Designing an antibody Fv against a YabP/YqfC family sporulation protein

The target was a YabP/YqfC family sporulation protein from Pumilibacter, possibly a single domain of it. Its site consisted mostly of strand residues and adjoining loops.

Target sequence: MENTENVKLRGGHEFKLVCREKGSLTGIEKVVSSCDTSLNLISTCGNLLISGEKLKIIKFNASDGTLDFEGSVQSVKYSGAKQPLFKRIFK

Starting Fv: VH: QVQLQQSGPGLVKPSQTLSLTCGISGDSVSSSGVFWNWLRQSPSRGLEWLGRTHYKSKWYNDYAVSMKSRITINPDTSRNQFSLQLNSVTPEDTAVYYCARQQDGPELKGWKGMDVWGRGTLVTVSS VL: QSVLTQPPSASGTPGQRVTISCSGSSSNIGSVGVNWYQQVPGKPPKLLIYYDDERPSGVSDRFSGSKSGTSASLAISGLQSEDEADYYCEAQDVLINEWVFGGGTKLTVL

The predicted pose of the binder on its target:
Amino acid sequence: MENTENVKLRGGHEFKLVCREKGSLTGIEKVVSSCDTSLNLISTCGNLLISGEKLKIIKFNASDGTLDFEGSVQSVKYSGAKQPLFKRIFK
Amino acid sequence: QVQLQQSGPGLVKPSQTLSLTCGISGDSVSSSGVFWNWLRQSPSRGLEWLGRTHYKSKWYNDYAVSMKSRITINPDTSRNQFSLQLNSVTPEDTAVYYCARQQDGPELKGWKGMDVWGRGTLVTVSS
Amino acid sequence: QSVLTQPPSASGTPGQRVTISCSGSSSNIGSVGVNWYQQVPGKPPKLLIYYDDERPSGVSDRFSGSKSGTSASLAISGLQSEDEADYYCEAQDVLINEWVFGGGTKLTVL
Repeated sequence: MENTENVKLRGGHEFKLVCREKGSLTGIEKVVSSCDTSLNLISTCGNLLISGEKLKIIKFNASDGTLDFEGSVQSVKYSGAKQPLFKRIFK
Repeated sequence: QVQLQQSGPGLVKPSQTLSLTCGISGDSVSSSGVFWNWLRQSPSRGLEWLGRTHYKSKWYNDYAVSMKSRITINPDTSRNQFSLQLNSVTPEDTAVYYCARQQDGPELKGWKGMDVWGRGTLVTVSS
Repeated sequence: QSVLTQPPSASGTPGQRVTISCSGSSSNIGSVGVNWYQQVPGKPPKLLIYYDDERPSGVSDRFSGSKSGTSASLAISGLQSEDEADYYCEAQDVLINEWVFGGGTKLTVL
């Protein structure tokens, strides 16, 4: 049996940022757009906009959801609120 | 030191399934940070990446969008090999097929190139 | 119709320096490291350069790589007759999640 503590890599979204210049993410489903001032990503926990300068994705493994990037990060913003539960139930 | 040995038939009739196998010596198909690729090369299309498999707690596959509906790559840990199946072939699938190893880089570093290749298998799709 | 663009041919004389270009986009060469391969007719590709400018063990220092923006370049110094081969650039495209190749450059040593 493989280590069950690693299940988070398949179902969870994590974001590690080193000195605001290098990032490692899990739970990334898609790269929507990428330019030197912004990375627009879809994660298992919502849309993610990374803003800054000289940003570039250096590795993306779409099947396991891991992504590495570098550049000067100025902000990280999540968006795309989940639908309220009562809307899904009572429509 | 790492070597890839390809096998499989070189002639396949249209609409049948192309089946190739890549045996691995000097490494393991389940090695951490190692990706096992299938590619092909033809005069009209050049070099094309078809897909890859790798092990990280479980098996993962990535396939080229144009191939997704027809392709399967299967690892076999007991024989230390990985296979390519391509369904419903046409003459446009005639090519030299290659298997290749690609290693991951360290954390926060990019992919290394494909550093070990099989010798290639010419597969002709013809009646 | 390759995603990365290379000139179809290049030539030089023994001892000269030749460069081979590879043009891509911000989602491939402008983002990830570029790999280069040499292919002698009848043989599989051989990795020459990865991470834009790194050489694997056993590859001559006559081969060097560089990148600016969305363009990459392979340089071969001290050209020799055995350098006559096809050369391919390659990179991941992070938007379509595929490994994409140039169309290849046939190098002739005159």

All structures and binding effects described here were computed rather than measured. Numbering is sequential along each chain, and binder residues carry the label VH or VL.

In the starting model, VH K56, VH D104 and VH E107 formed salt bridges with target D64, K59 and K16, respectively. VH Y60 and VH D62 met the target loop around S63, while VL lay against target V31 and the stretch from I57 to A62. Each trial began from the best design so far, called the baseline.

Trial 1 combined VH K56H with VH P106Y, and predicted binding was much weaker. The lysine had paired with target D64, while the proline only grazed target K59. Mostly neutral histidine would probably replace that charge poorly, but the variant could not be placed reliably, and neither mutation was tested alone.

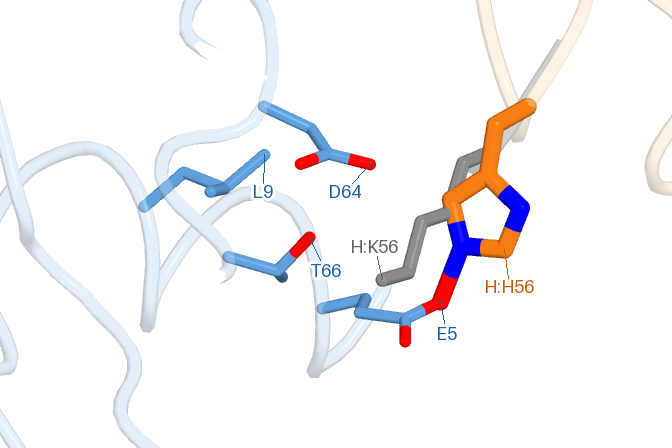
VH K56H with target E5, L9, D64 and T66, showing the old side chain in gray, the new in orange and the target in blue. Only one of the repeated predictions is pictured each time, with dashes for its possible hydrogen bonds; the text goes by what most predictions agree on, which may be fewer bonds.

Trial 2, VL G30N, was predicted to be tolerated, and the baseline stayed. Glycine had brushed target K56, and asparagine added only a faint contact with target D36, consistent with the lack of change.

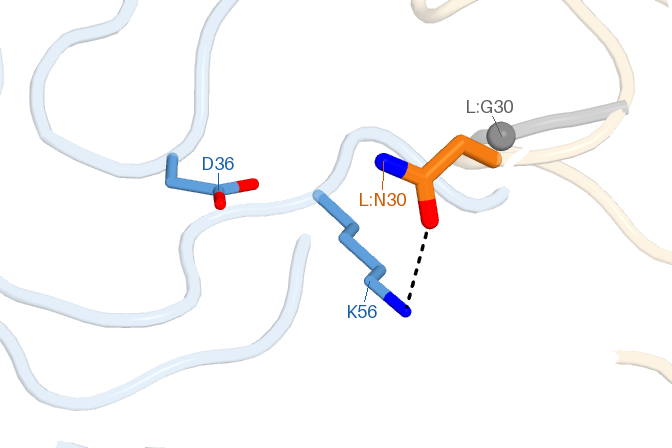
VL G30N with target D36 and K56.

In trial 3, VH Y55I and VH L108E gave weaker predicted binding. The tyrosine had no stable target contact, whereas the leucine rested on target K22, S24 and D68. Glutamate might have been repelled by target D68, though the new arrangement was uncertain and either mutation could have contributed.

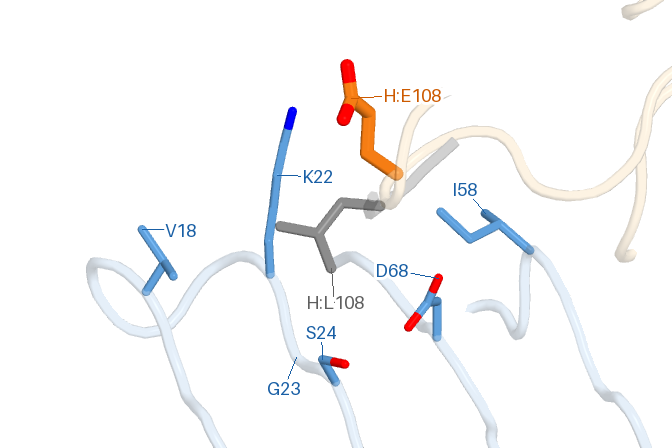
VH L108E laid onto the earlier pose, with target residues including K22, S24 and D68.

Trial 4 made VH E107L, which was predicted to be damaging. Leucine could not reproduce the glutamate's salt bridge to target K16. That pairing may have mattered in this baseline, but no dependable model of the variant complex emerged.

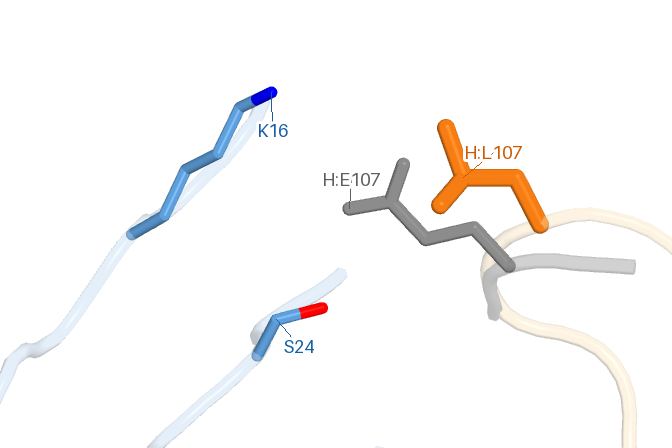
VH E107L with target K16 and S24.

With VH D104P in trial 5, predicted binding was weaker. Aspartate had both packed against target K59 and paired with its charge. Proline removes the charge and restricts the backbone, both plausible costs, although its contacts remained unresolved.

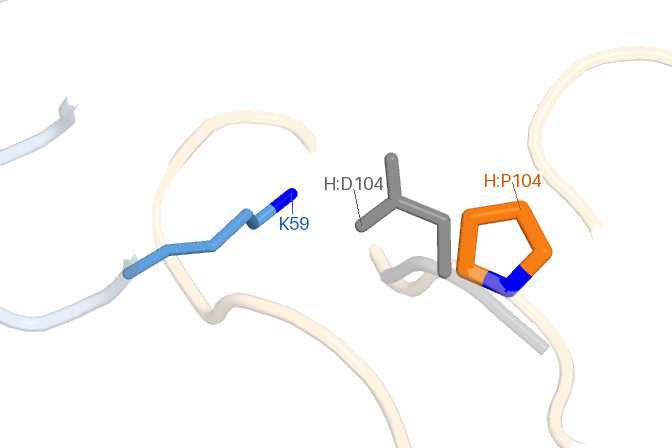
VH D104P laid onto the earlier pose, with target K59.

Trial 6, VL L95V, was predicted to be advantageous and became the baseline. Leucine had packed against target V31, while the shorter valine skimmed target V31, V32 and S33. Elsewhere, VL S26 gained a hydrogen bond to the backbone of target S34, VH D104 stopped packing on target K59, and VH E107 lost its salt bridge, which was evidently dispensable here. The smaller side chain may have let VL settle differently along the strand.

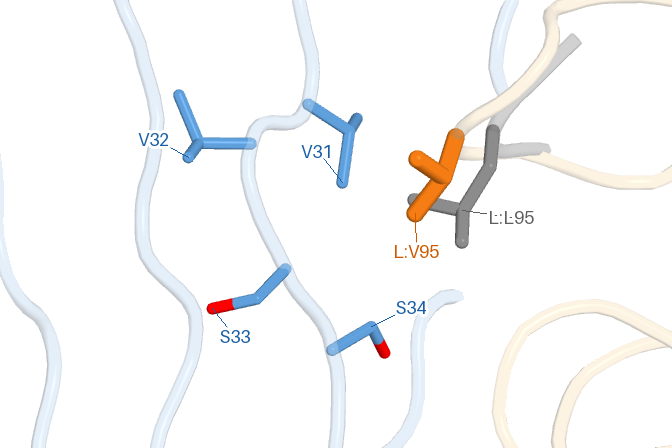
VL L95V with target V31, V32, S33 and S34.

Trial 7 paired VH G105A with VL S31Q and weakened predicted binding. Alanine, like glycine, hardly reached target K59. Glutamine kept serine's hydrogen bond to the backbone of target I57 and added packing there, so the contacts did not explain the decline.

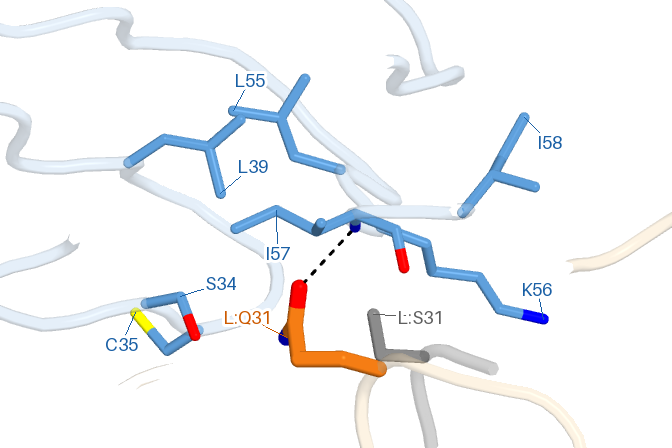
VL S31Q with target I57 and neighbors including S34, K56 and I58.

In trial 8, VH L108Q with VH G110L was predicted to be damaging. Glutamine gave up the original leucine's packing, by then on target K22 and I58, and the new leucine only brushed target I58. VH R52 and VH H54 gained hydrogen bonds, but VH W111 lost its packing on target N61 and VL S31 its bond to target I57. The losses apparently outweighed the gains.

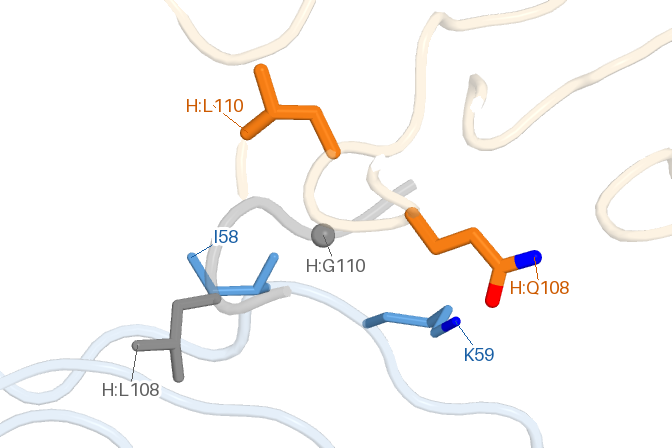
VH L108Q and VH G110L with target I58 and K59, the old binder laid onto the new pose.

Trial 9, VH G110S with VL S31T, left predicted binding about the same and was not kept. The new serine bonded to the backbone of target I58, and threonine preserved the hydroxyl and the bond to target I57. VL K67 also came near target K56, where repulsion may have offset any gain.

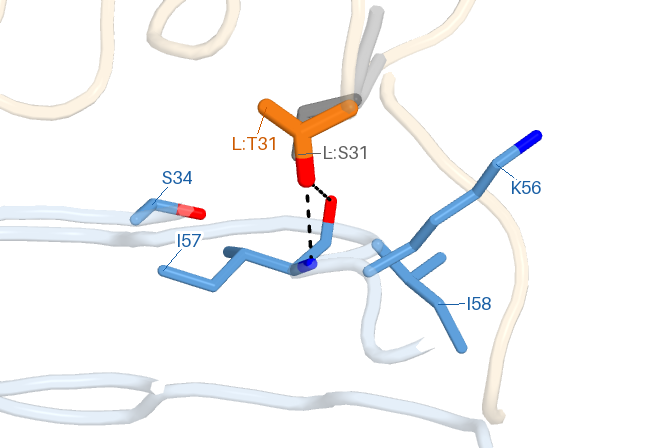
VL S31T with target S34, K56, I57 and I58.

Trial 10 combined VH L108G with VL G30N. Predicted binding was stronger, and both entered the baseline. Removing the leucine traded packing on target K22 and I58 for light contact with target I58 and E70. The asparagine now hydrogen-bonded to target D36, and VL S26 packed against target C35. Since VL G30N alone had been neutral earlier, its usefulness may have depended on VH G108 or VL V95.

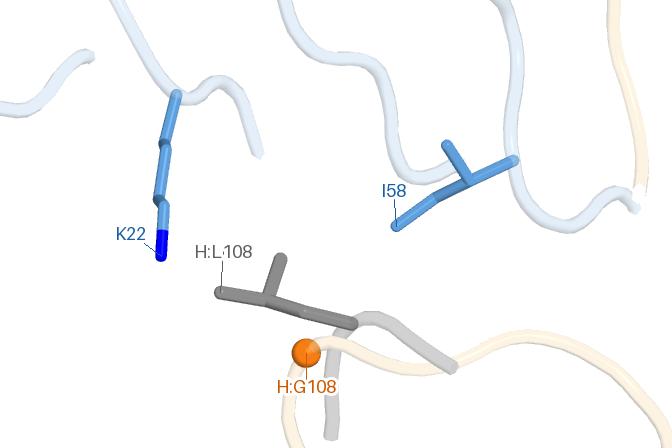
VH L108G with target K22 and I58.

Trial 11, VH G105L, was predicted to be severely damaging. Both residues made only glancing contact with target K59, but VH K109 lost its backbone hydrogen bond to that lysine and VL S26 lost its packing on target C35. This suggested an indirect effect on the shape of CDR-H3.

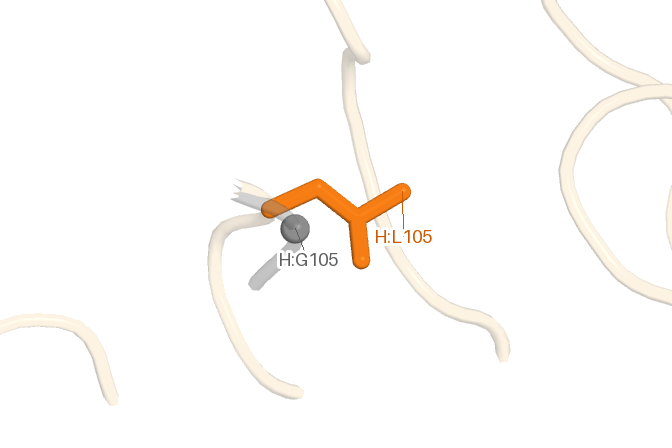
VH G105L, with no target residue near enough to draw.

In trial 12, VL N30G and VL V32K made predicted binding much weaker. The return to glycine removed the bond to target D36. Lysine exchanged valine's packing on target I58 for a hydrogen bond to its backbone, while VH K109 and VL S31 lost their bonds to the same strand. A charge beside a hydrophobic isoleucine may have added to the cost.

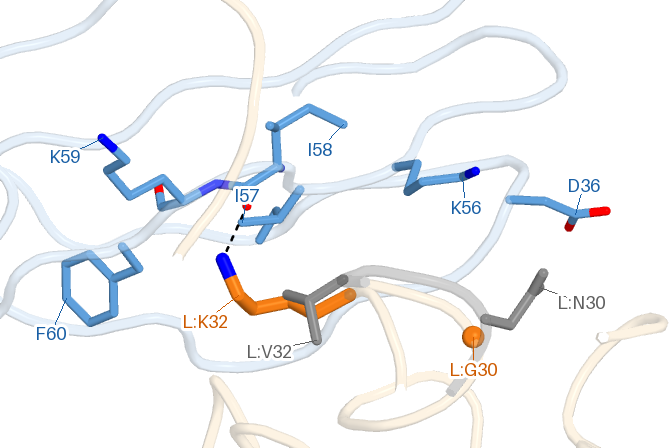
VL V32K and VL N30G with target D36 and K56 through F60.

Trial 13 joined VL N30T to VL V94N, a combination predicted to be damaging. Threonine failed to keep the bond to target D36. Valine had packed on target I57 and F60, whereas asparagine retained only I57, adding a bond to its backbone. VL S26 also slipped from target C35, and either mutation could have been responsible.

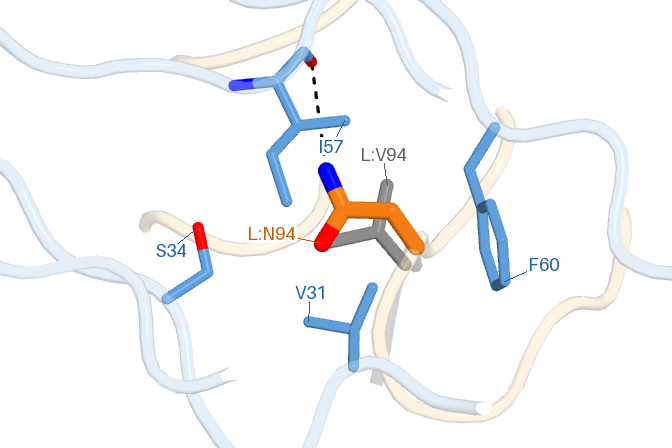
VL V94N with target V31, S34, I57 and F60.

Trial 14, VH G105Y with VL S26H, was predicted to be tolerated but was not adopted. Tyrosine remained at the fringe of target K59. Histidine extended serine's contacts with target S34 and C35 to D36, L55 and K56, yet VH K109, VL N30 and VL S31 lost their hydrogen bonds, perhaps an even trade. Bulk at VH position 105 was therefore not always prohibitive.

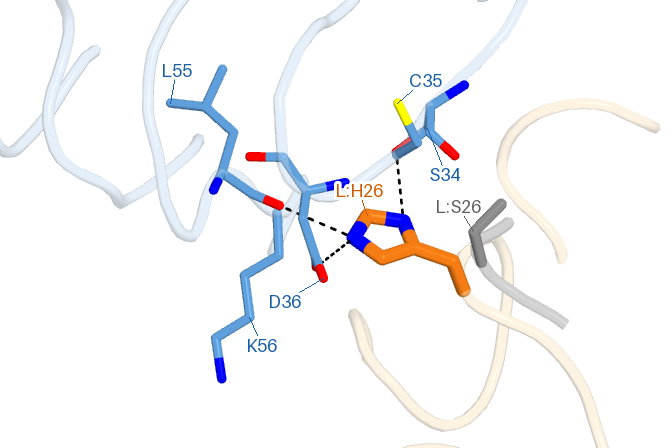
VL S26H with target S34, C35, D36, L55 and K56.

After VH D104F and VL N97L in trial 15, predicted binding was much weaker. Aspartate had paired with target K59, and asparagine had rested on target A62. Losing the charge was a plausible cause, but the mutations were not separated and the variant had no trustworthy placement.

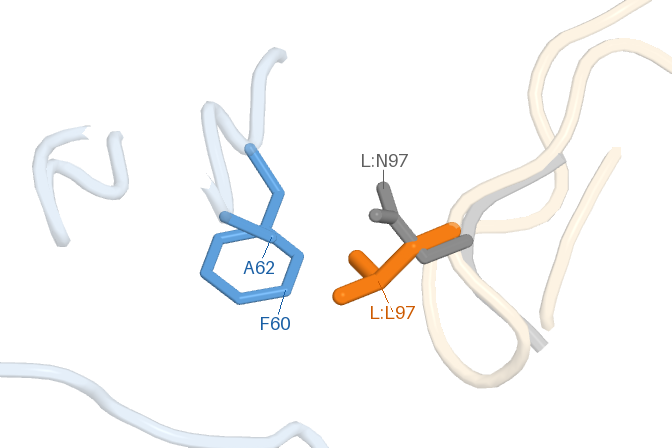
VL N97L laid onto the earlier pose, with target F60 and A62.

Trial 16, VH S57V with VH N61D, was predicted to be advantageous, and both were carried forward. VH position 57 made no lasting target contact before or after, and VH position 61 stayed in marginal contact with target S63. VL V32 lost its packing on target I58. These contacts left the improvement unexplained.

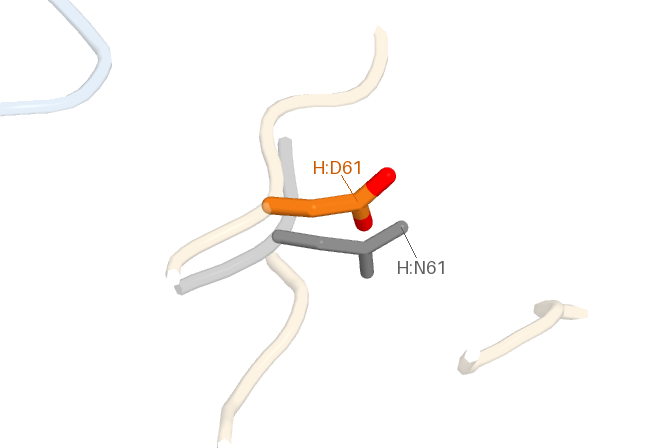
VH N61D, with no target residue near enough to draw.

Trial 17 introduced VH G110E, which greatly weakened predicted binding. Glycine had skimmed target I58 and K59, and glutamate packed against the isoleucine. VL N97 gained packing on target A62, while VL V95 lost the packing it had acquired on target S33. Given the earlier serine and leucine variants, this position probably had little room, and burying a charge may have compounded the problem.

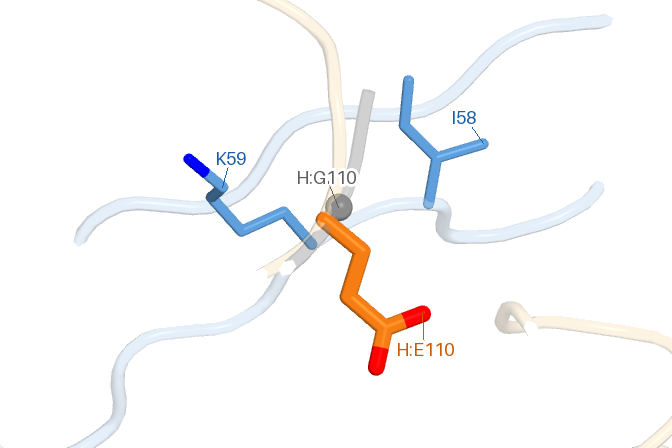
VH G110E with target I58 and K59.

In trial 18, VH D104I with VL V94M was predicted to be highly damaging. Isoleucine replaced the salt bridge to target K59 with packing, and methionine reached target V31 as well as I57. VH D62 and VL S31 lost their bonds to the target backbone, and VL V95 came off target S33. Added hydrophobic contact seemingly could not repay these losses.

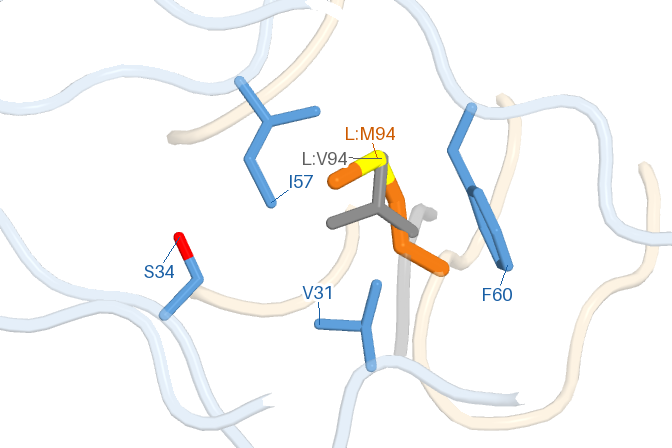
VL V94M with target V31, S34, I57 and F60.

The best design came from trial 16 and carried VH S57V, VH N61D, VH L108G, VL G30N and VL L95V. Its interface was modelled with confidence, and its predicted binding was much stronger than at the start.

Final Fv: VH: QVQLQQSGPGLVKPSQTLSLTCGISGDSVSSSGVFWNWLRQSPSRGLEWLGRTHYKVKWYDDYAVSMKSRITINPDTSRNQFSLQLNSVTPEDTAVYYCARQQDGPEGKGWKGMDVWGRGTLVTVSS VL: QSVLTQPPSASGTPGQRVTISCSGSSSNINSVGVNWYQQVPGKPPKLLIYYDDERPSGVSDRFSGSKSGTSASLAISGLQSEDEADYYCEAQDVVINEWVFGGGTKLTVL

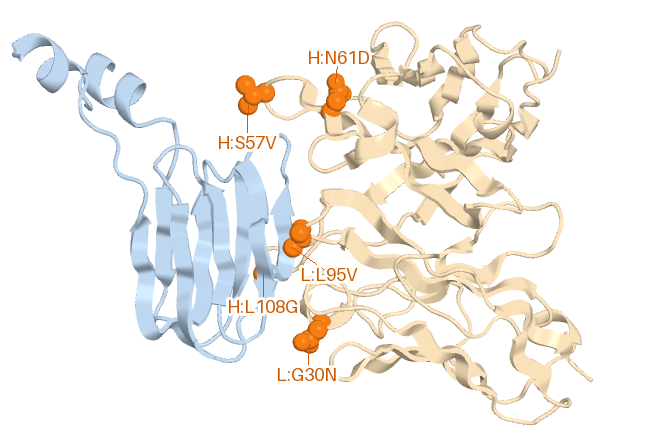
The final complex, with the target pale blue, the binder pale orange and side chains that differ from the start as orange spheres.

For this target, the predictions favored complementary charges, with VH K56 facing target D64 and VH D104 facing target K59. Aromatic VH Y60 covered target S63 and D64, and VH W111 covered target K59 through N61. Polar side chains supplied hydrogen bonds: VH D62 to target S63, VL N30 to target D36, and VL S26, VL S31 and VL Q92 to the target backbone at S34, I57 and F60. Compact valines suited VL positions 94 and 95, against target I57 and target V32 and S33, respectively.

The predictions also favored glycine at VH position 108, alongside VL N30, and a small residue at VH position 110. They argued against removing the charge of VH D104, placing leucine at VH position 105 or glutamate at VH position 110, and adding contacts at the expense of the existing hydrogen bonds along the target's strands.